Variants of a nanobody against a Microbulbifer DUF6795 domain-containing protein

Target sequence: MSLFTKDEVFLFSPVNGYLTYENSPTQNTSVKRVVECDGKTYEDITVTDSYGHFSFEPLTKLERNLLPKEFVSHQKIIVNHKGKDYLIWETVKRSEELNSELEGQKLDFECEITDEYKFIHMTFNSVGTNCKLKTQDS

Starting nanobody (VHH), numbered sequentially like the target: QLQLVESGGGLVQAGGSMRLSCAASGSSSTYNSGWHRQAPGKQRELVAAISRGRTYYDDSVKGRFTISRDNTKNTVYLQMNSLKVEDTAVYYCARLAETGGKLRRYWGQGTQVTVSS

The two are predicted to dock like this:
């Protein structure tokens, strides 16, 4: 524990993803990460490579240790494919710790953009996604 | 405008060590830095990242790779130990930096790492 060191909290854990449209990799496709926390909005964009892969480094902020309060980070990932927006990820991160979105599992997505959007119920949050989420056994 | 230059790649025998460097030039408010890699015919993957005080490592490199930074040289390093043939890839550094109130991601050109048996 570091009383005088600012702790960085994870607003969005790192992401590795693979995008397809009708089972074909989506090259050079815009992927936008949107985070809202404490009344501030953070946006950044990455682009898929020639194999349809994208990734995001973790997004963090310095947390002040003033008063106890509930940590809430609203997360979305939006893909723009041929001019149409697809929401592929939406949740509320309720823990400051790495990978708490999936209860400690990496955010490693395989997303067919046209797949059905579903909600997966976790212990402390629900995850909206059309992606298949890899496990440590996959 | 931020420019990133990787260096330190090359050929190394399995079990060996190598250090990659990513020097930045230009004005920036660097927020996060990362190393990604892409092997021939494979998807690019995030390998390691460092923010102001936290690090992240992919499970495949934990305990073997160490990311670090030298703020006086505006340089980020990836120390790679106990290298395996499957670590062979082009390694790219990336930085997430704030410009005009927006986060932007900058990439280096990549450096080849080849691990021979």
């Amino acid at each position: 524990m570091s009383l005088f060191t600012k702790d960085e909290v994870f607003l969005f854990s790192p992401v590795n993803g693979y995008l397809t449209y009708e089972n074909s990799p989506t090259q050079n496709t815009s992927v936008k990460r949107v985070v809202e926390c404490d009344g501030k909005t953070y946006e950044d964009i990455t682009v898929t490579d020639s194999y349809g892969h994208f990734s995001f480094e973790p997004l963090t902020k310095l947390e002040r240790n003033l008063l106890p309060k509930e940590f809430v980070s609203h997360q979305k990932i939006i893909v723009n494919h041929k001019g149409k927006d697809y929401l592929i990820w939406e949740t509320v991160k309720r823990s400051e710790e790495l990978n708490s979105e999936l209860e400690g599992q990496k955010l490693d997505f395989e997303c067919e953009i046209t797949d059905e959007y579903k909600f997966i119920h976790m212990t402390f949050n629900s995850v909206g996604t059309n992606c298949k989420l890899k496990t440590q056994d996959s | 405008q931020l420019q990133l230059v990787e260096s330190g790649g090359g050929l190394v025998q399995a079990g060996g060590s190598m250090r990659l460097s990513c020097a930045a030039s230009g004005s920036s408010s660097t927020y996060n830095s990362g190393w990604h890699r892409q092997a021939p015919g494979k998807q690019r993957e995030l390998v390691a990242a460092i923010s102001r005080g936290r690090t992240y490592y992919d499970d495949s490199v934990k305990g073997r790779f160490t990311i670090s930074r030298d703020n006086t040289k505006n340089t980020v390093y990836l120390q790679m130990n106990s290298l395996k043939v499957e670590d062979t890839a082009v390694y790219y550094c990336a930085r997430l930096a704030e410009t005009g109130g927006k986060l932007r991601r900058y990439w280096g050109q990549g450096t080849q790492v080849t691990v021979s048996s």

All structures and binding effects here are computed predictions, and experiments might show something different.

1. The first replacement is Y31Q in CDR1, where the tyrosine only grazes target L59 and T60. It is expected to enhance affinity over the start, and this design becomes the incumbent, the one that further designs are built on and compared with. Q31 rests against target L59 and hydrogen bonds to both the backbone and side chain of T60. A slimmer polar residue probably settles against this strand more easily than tyrosine.

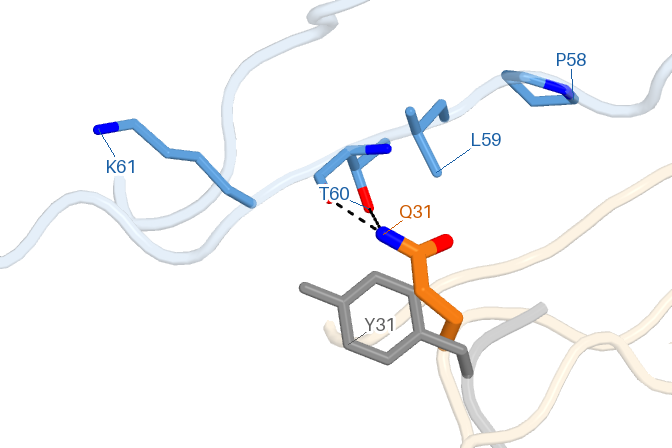
Y31Q beside target P58, L59, T60 and K61, with the old side chain gray, the new one orange and target residues blue. Throughout, dashed lines are the polar contacts of just the one model drawn; the text follows the consensus of the predictions, so the two can differ.

2. R54G removes a CDR2 side chain that lies against target E8 and F10, hydrogen bonds to the E8 backbone and forms a salt bridge with E97. Predicted affinity is essentially unchanged, and the incumbent keeps R54. Glycine still makes a main-chain hydrogen bond to target E8, which suggests that the loop's backbone matters more here than the side chain.

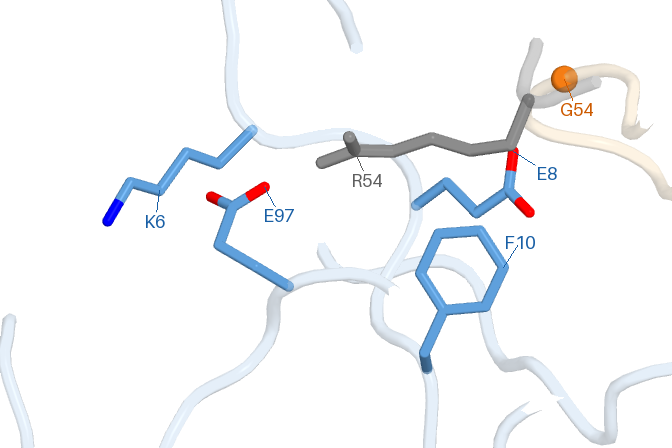
R54G with target K6, E8, F10 and E97.

3. S51T/L96D changes a CDR2 serine that hydrogen bonds to target E8 and a CDR3 leucine that touches target D44. The pair is expected to reduce affinity greatly and is dropped. No reliable binding arrangement emerges, so there are no new contacts to read. An aspartate beside target D44 could be repelled, and threonine adds bulk, but this design cannot separate the two effects.

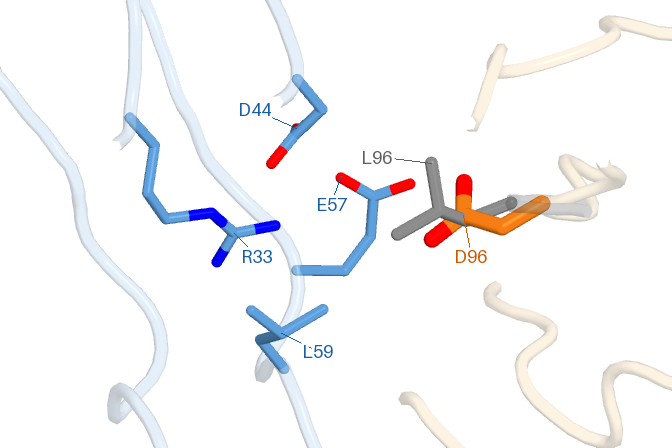
L96D overlaid on the incumbent's pose, near target R33, D44, E57 and L59.

4. Q31W/S51K replaces the glutamine contacting target L59 and T60, along with the serine bonded to target E8. A large loss of affinity is predicted, so the incumbent stands. The nanobody cannot be placed with confidence. Lysine might seem a natural partner for E8, but both new residues are larger than the old ones, and either could crowd the interface.

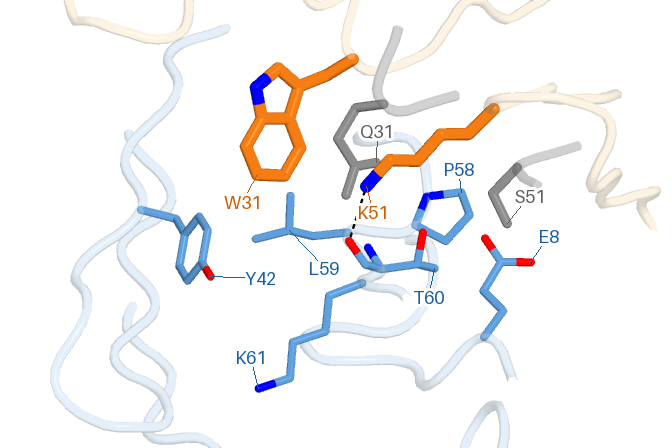
Q31W/S51K among target E8, Y42 and P58 through K61.

5. R54H/R105K alters two binder arginines. R54 contacts target E8, F10 and E97, while R105 in CDR3 forms salt bridges with target D44 and E57 and hydrogen bonds to the I45 backbone. Together the replacements are expected to reduce affinity sharply, and neither is kept. The bound geometry is uncertain. Lysine retains the charge but lacks arginine's broad, hydrogen-bonding guanidinium group, a plausible cause, though the histidine may contribute.

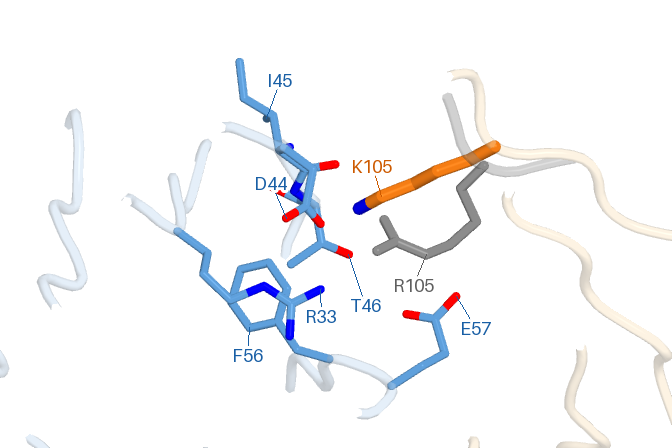
R105K superimposed on the incumbent's pose, with target R33, D44, I45 and E57.

6. R52D reverses the charge of a CDR2 residue that leans on target L62, bonds to E8 through its own backbone and sits near the like-charged target R64. The expected result is much weaker binding, so R52 stays. There is no dependable model of this complex. Any attraction to target R64 may be outweighed by losing the L62 contact and bringing an acid close to E8.

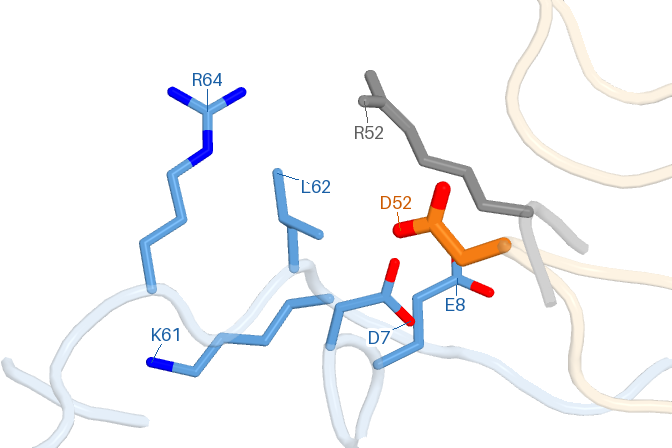
R52D mapped onto the incumbent's pose, near target D7, E8, L62 and R64.

7. R105Y puts an aromatic ring in place of the arginine that links target D44, E57 and the I45 backbone, close to positively charged target R33. This is expected to reduce affinity severely and is not retained. No convincing binding mode is found. Tyrosine cannot form the salt bridges, which probably costs more than is gained by easing repulsion from R33.

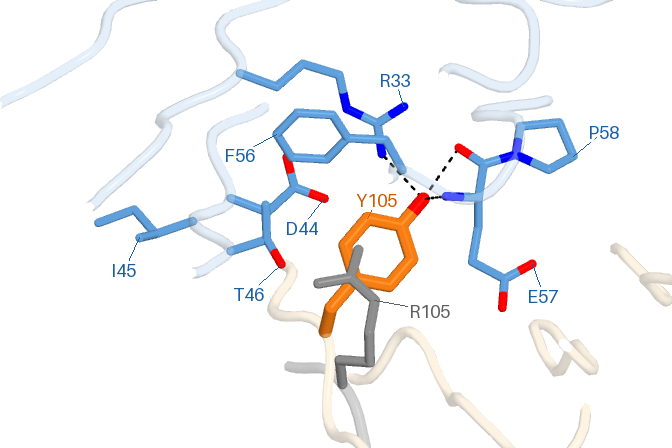
R105Y with target R33, D44, I45, F56 and E57.

8. Q31H exchanges the glutamine that touches target L59 and hydrogen bonds to T60. Affinity is expected to stay about level, and Q31 remains. Histidine makes no persistent target contact, and the contacts of binder Y56 with target L98 and binder D58 with target K106 also disappear. The contacts do not explain the tie, which suggests that the T60 hydrogen bonds are dispensable.

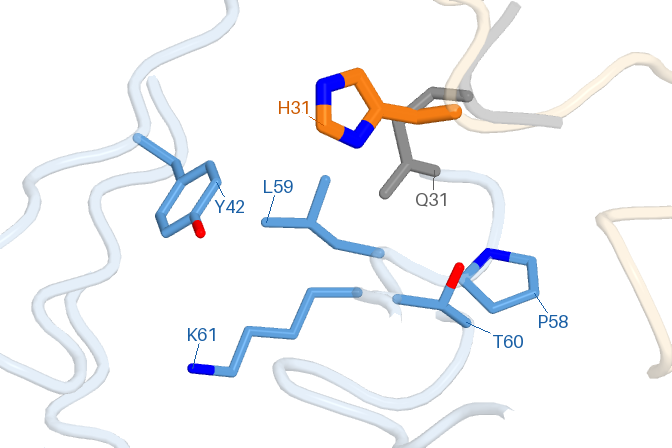
Q31H beside target Y42, L59 and T60.

9. Y56L/L103R changes a CDR2 tyrosine resting on target P14 and L98 and a CDR3 leucine against target D44. This design is expected to reduce affinity substantially and is set aside. Its placement on the target is unresolved. Losing the ring against P14 or the nonpolar side chain at binder position 103 could each be responsible.

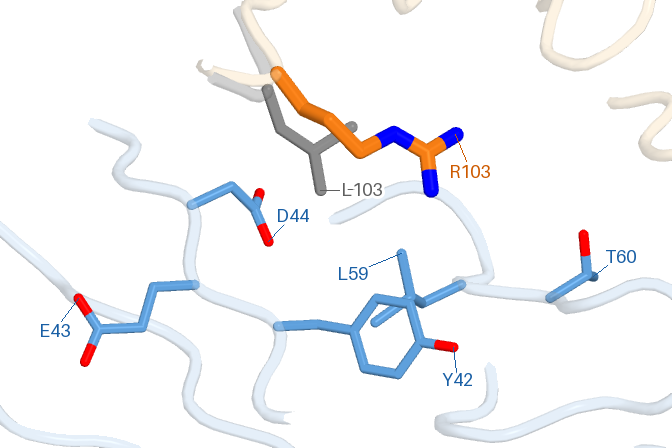
L103R overlaid on the incumbent's pose, with target Y42, E43, D44 and L59.

10. N32R lengthens a CDR1 residue that hydrogen bonds to the backbone of target P58. Predicted affinity falls steeply, leaving the incumbent in place. No trustworthy complex results. Although acidic target E57 is nearby, the space is probably too tight for arginine to take advantage of it.

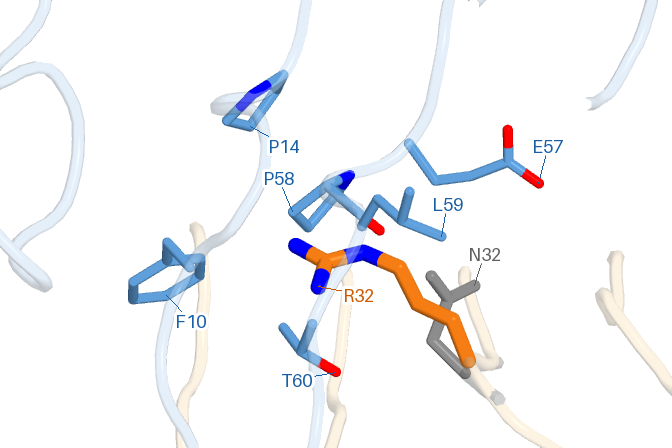
N32R set into the incumbent's pose, near target E57, P58, L59 and T60.

11. S51T, now alone, adds a methyl group to the serine that hydrogen bonds to target E8. It is expected to reduce affinity greatly, so serine is kept. With no reliable structure, the likely explanation is that the branch crowds the site or misdirects the hydroxyl. This replacement could account for the loss in design 3, leaving the effect of L96D unknown.

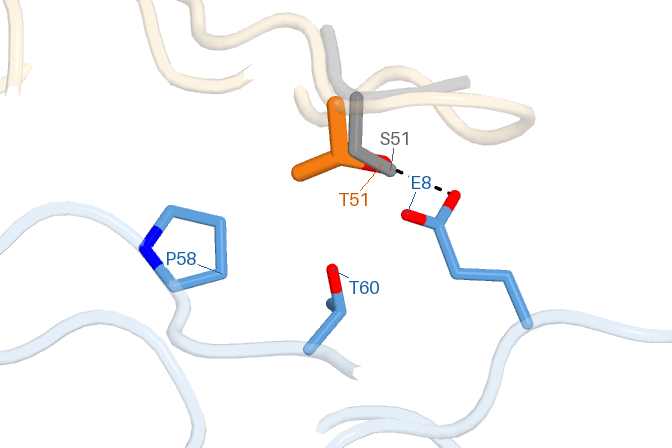
S51T with target E8, P58 and T60.

12. N32V swaps the asparagine bonded to the target P58 backbone for a small nonpolar residue. This is expected to enhance affinity greatly, and the design becomes the incumbent. V32 sits against target E57. Binder S51 gains contact with target T60, binder L103 shifts from target D44 to Y42, and binder R105 loses its packing against target E57 while keeping the salt bridge. A compact, branched side chain seems to fit well enough to outweigh the lost hydrogen bond.

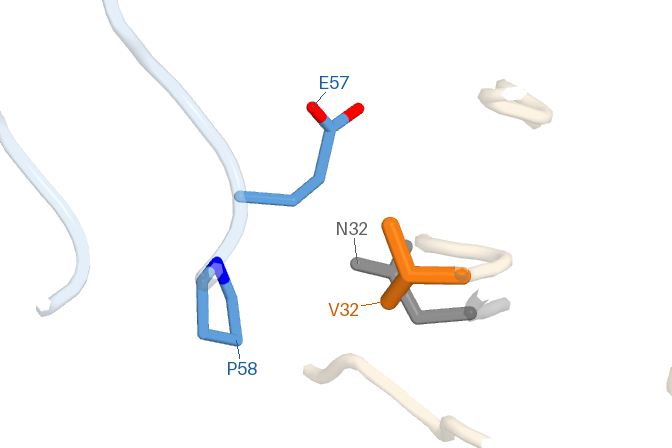
N32V next to target E57 and P58.

13. R105I places a branched hydrocarbon where arginine engages target D44, E57 and the I45 backbone. A steep drop in affinity is expected, and the incumbent is unchanged. The docking is too uncertain to interpret, but isoleucine offers neither charge nor side-chain hydrogen bonds, presumably leaving those acids poorly compensated.

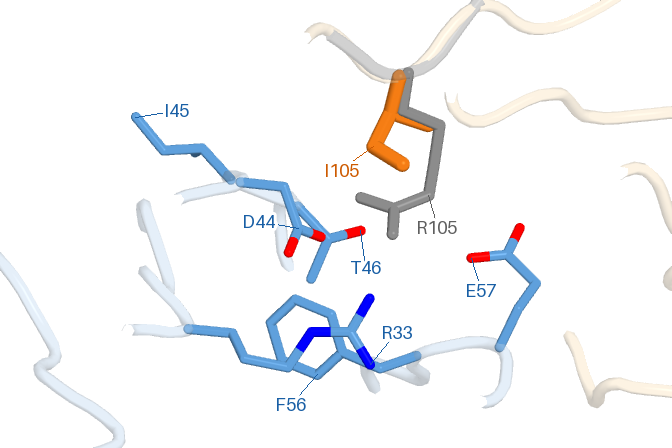
R105I superimposed on the incumbent's pose, with target R33, D44, I45 and E57.

14. R105Y returns, this time alongside binder V32, again replacing the partner of target D44, I45 and E57. It is expected to reduce affinity by a wide margin and is discarded. As before, no credible binding mode appears. The better fit in CDR1 apparently cannot substitute for the arginine's polar network.

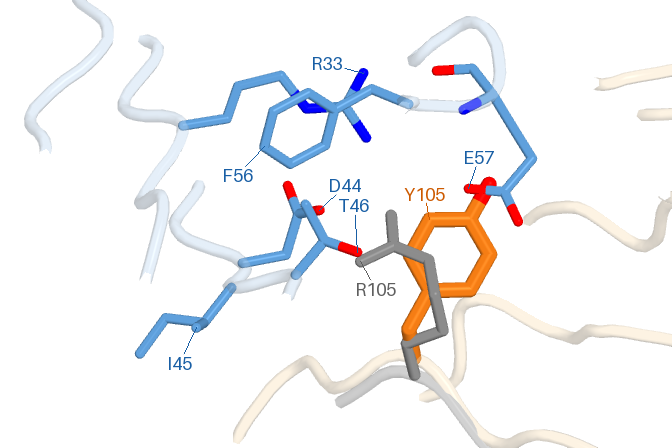
R105Y laid over the incumbent's pose, near target R33, D44, I45 and E57.

15. L103D introduces an acid where leucine lies along target Y42 and E43. Binding is predicted to weaken drastically, so the replacement is not carried forward. The complex is poorly defined. Aspartate gives up nonpolar surface and would sit near target E43 and D44, making lost packing and charge repulsion both plausible.

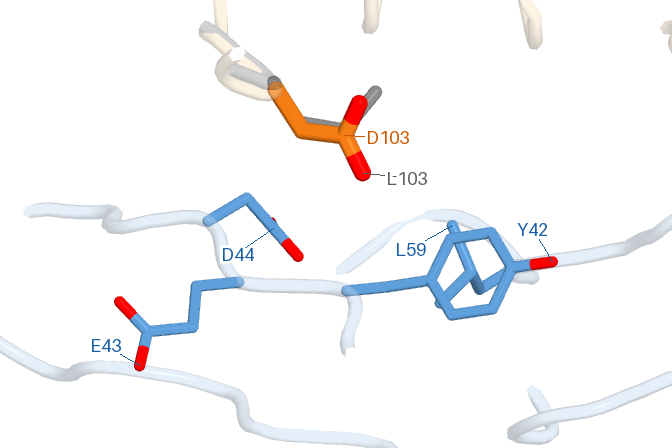
L103D mapped onto the incumbent's pose, with target Y42, E43, D44 and L59.

16. V32T/L103I changes the valine against target E57 and the leucine against target Y42 and E43. The pair is expected to enhance affinity, and both enter the incumbent. T32 touches target E57 and P58 and hydrogen bonds to the P58 backbone. I103 contacts target Y42, E43, D44 and L59, pairing backbone to backbone with E43. Elsewhere, binder G41 bonds to target Y51, binder E98 meets target Y42, and binder L96 moves from target D44 to E57. Threonine may combine valine's shape with asparagine's bonding, and isoleucine may seat CDR3 better, but neither can be credited alone.

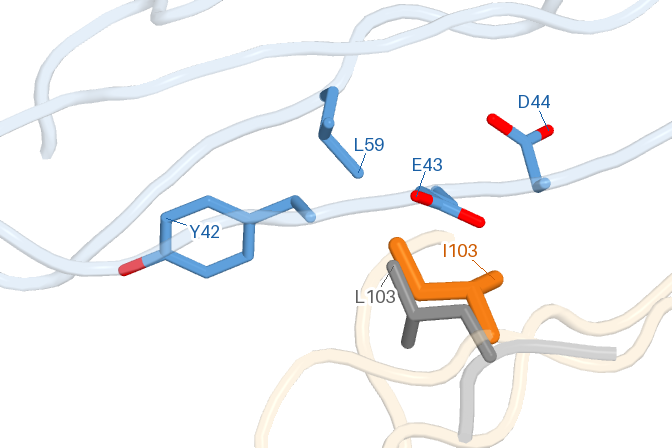
L103I among target Y42, E43, D44 and L59.

17. S51N enlarges the serine that hydrogen bonds to target E8 and now also touches T60. A large reduction in affinity is expected, and S51 stays. Asparagine bonds to target T60 instead of E8. Binder R52 and G53 lose their backbone bonds to E8, although R52 gains a salt bridge with it, and binder R44 loses its bond to target D49. Serine's small size probably lets CDR2 close around E8.

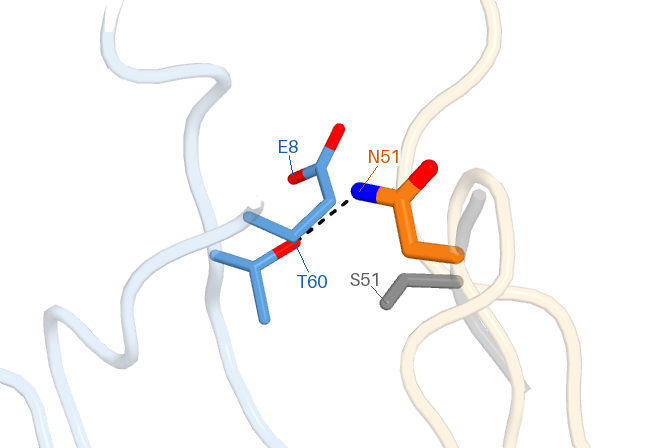
S51N with target E8 and T60.

18. Q31Y restores the starting tyrosine where glutamine touches target L59 and bonds to the T60 backbone. This is expected to reduce affinity, so the incumbent holds. Tyrosine contacts target Y42 and L59 but lacks the T60 bond. Binder E98 loses both target Y42 and its salt bridge with K40, while binder L96 slips from target E57 back to D44. The bulky ring may be competing with CDR3 for room.

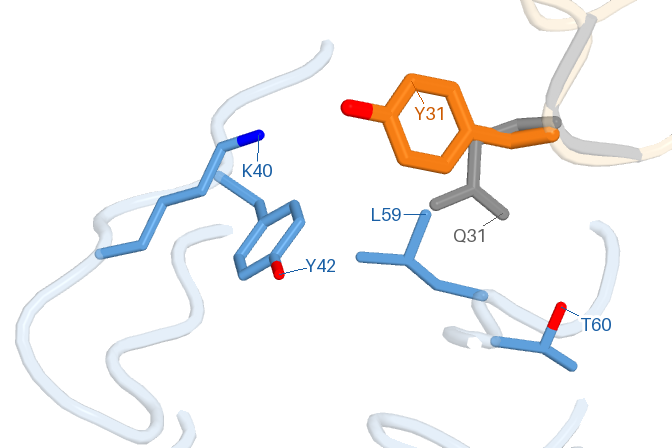
Q31Y beside target K40, Y42, L59 and T60.

The best overall is design 16, which carries Y31Q/N32T/L103I. These replacements are expected to enhance affinity greatly over the start, and the interface is modelled with moderate confidence.

Final sequence: QLQLVESGGGLVQAGGSMRLSCAASGSSSTQTSGWHRQAPGKQRELVAAISRGRTYYDDSVKGRFTISRDNTKNTVYLQMNSLKVEDTAVYYCARLAETGGKIRRYWGQGTQVTVSS

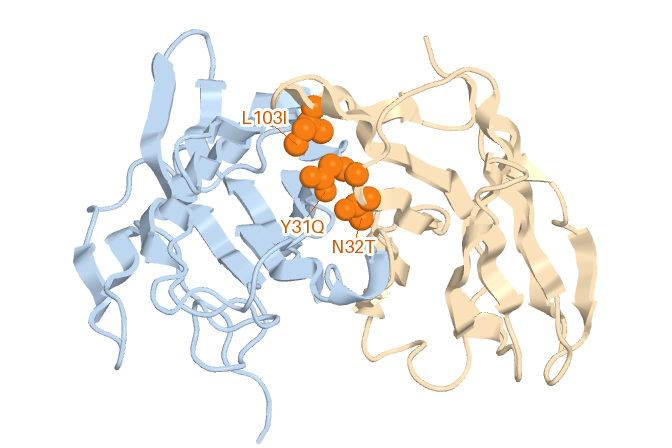
The whole final complex, with the target pale blue, the binder pale orange and the side chains that differ from the start as orange spheres.

Against this target, the predictions favor serine at binder position 51, where it joins the backbone of residues 52 to 54 in holding target E8, and arginine at 105, where it spans target D44, I45 and E57. Even threonine or asparagine at 51 is costly, as is tyrosine or isoleucine at 105. Binder position 52 prefers arginine to aspartate, whereas 54 can lose its side chain with little predicted effect.

At binder position 32, the predictions favor a compact, branched residue, threonine or valine, beside target E57 and P58, and they disfavor arginine. Position 103 suits an aliphatic side chain along target Y42 to D44, with isoleucine alongside binder T32 the best combination tried and aspartate one to avoid. Position 31 accepts glutamine or histidine near target L59 and T60, but fares worse with the larger tyrosine.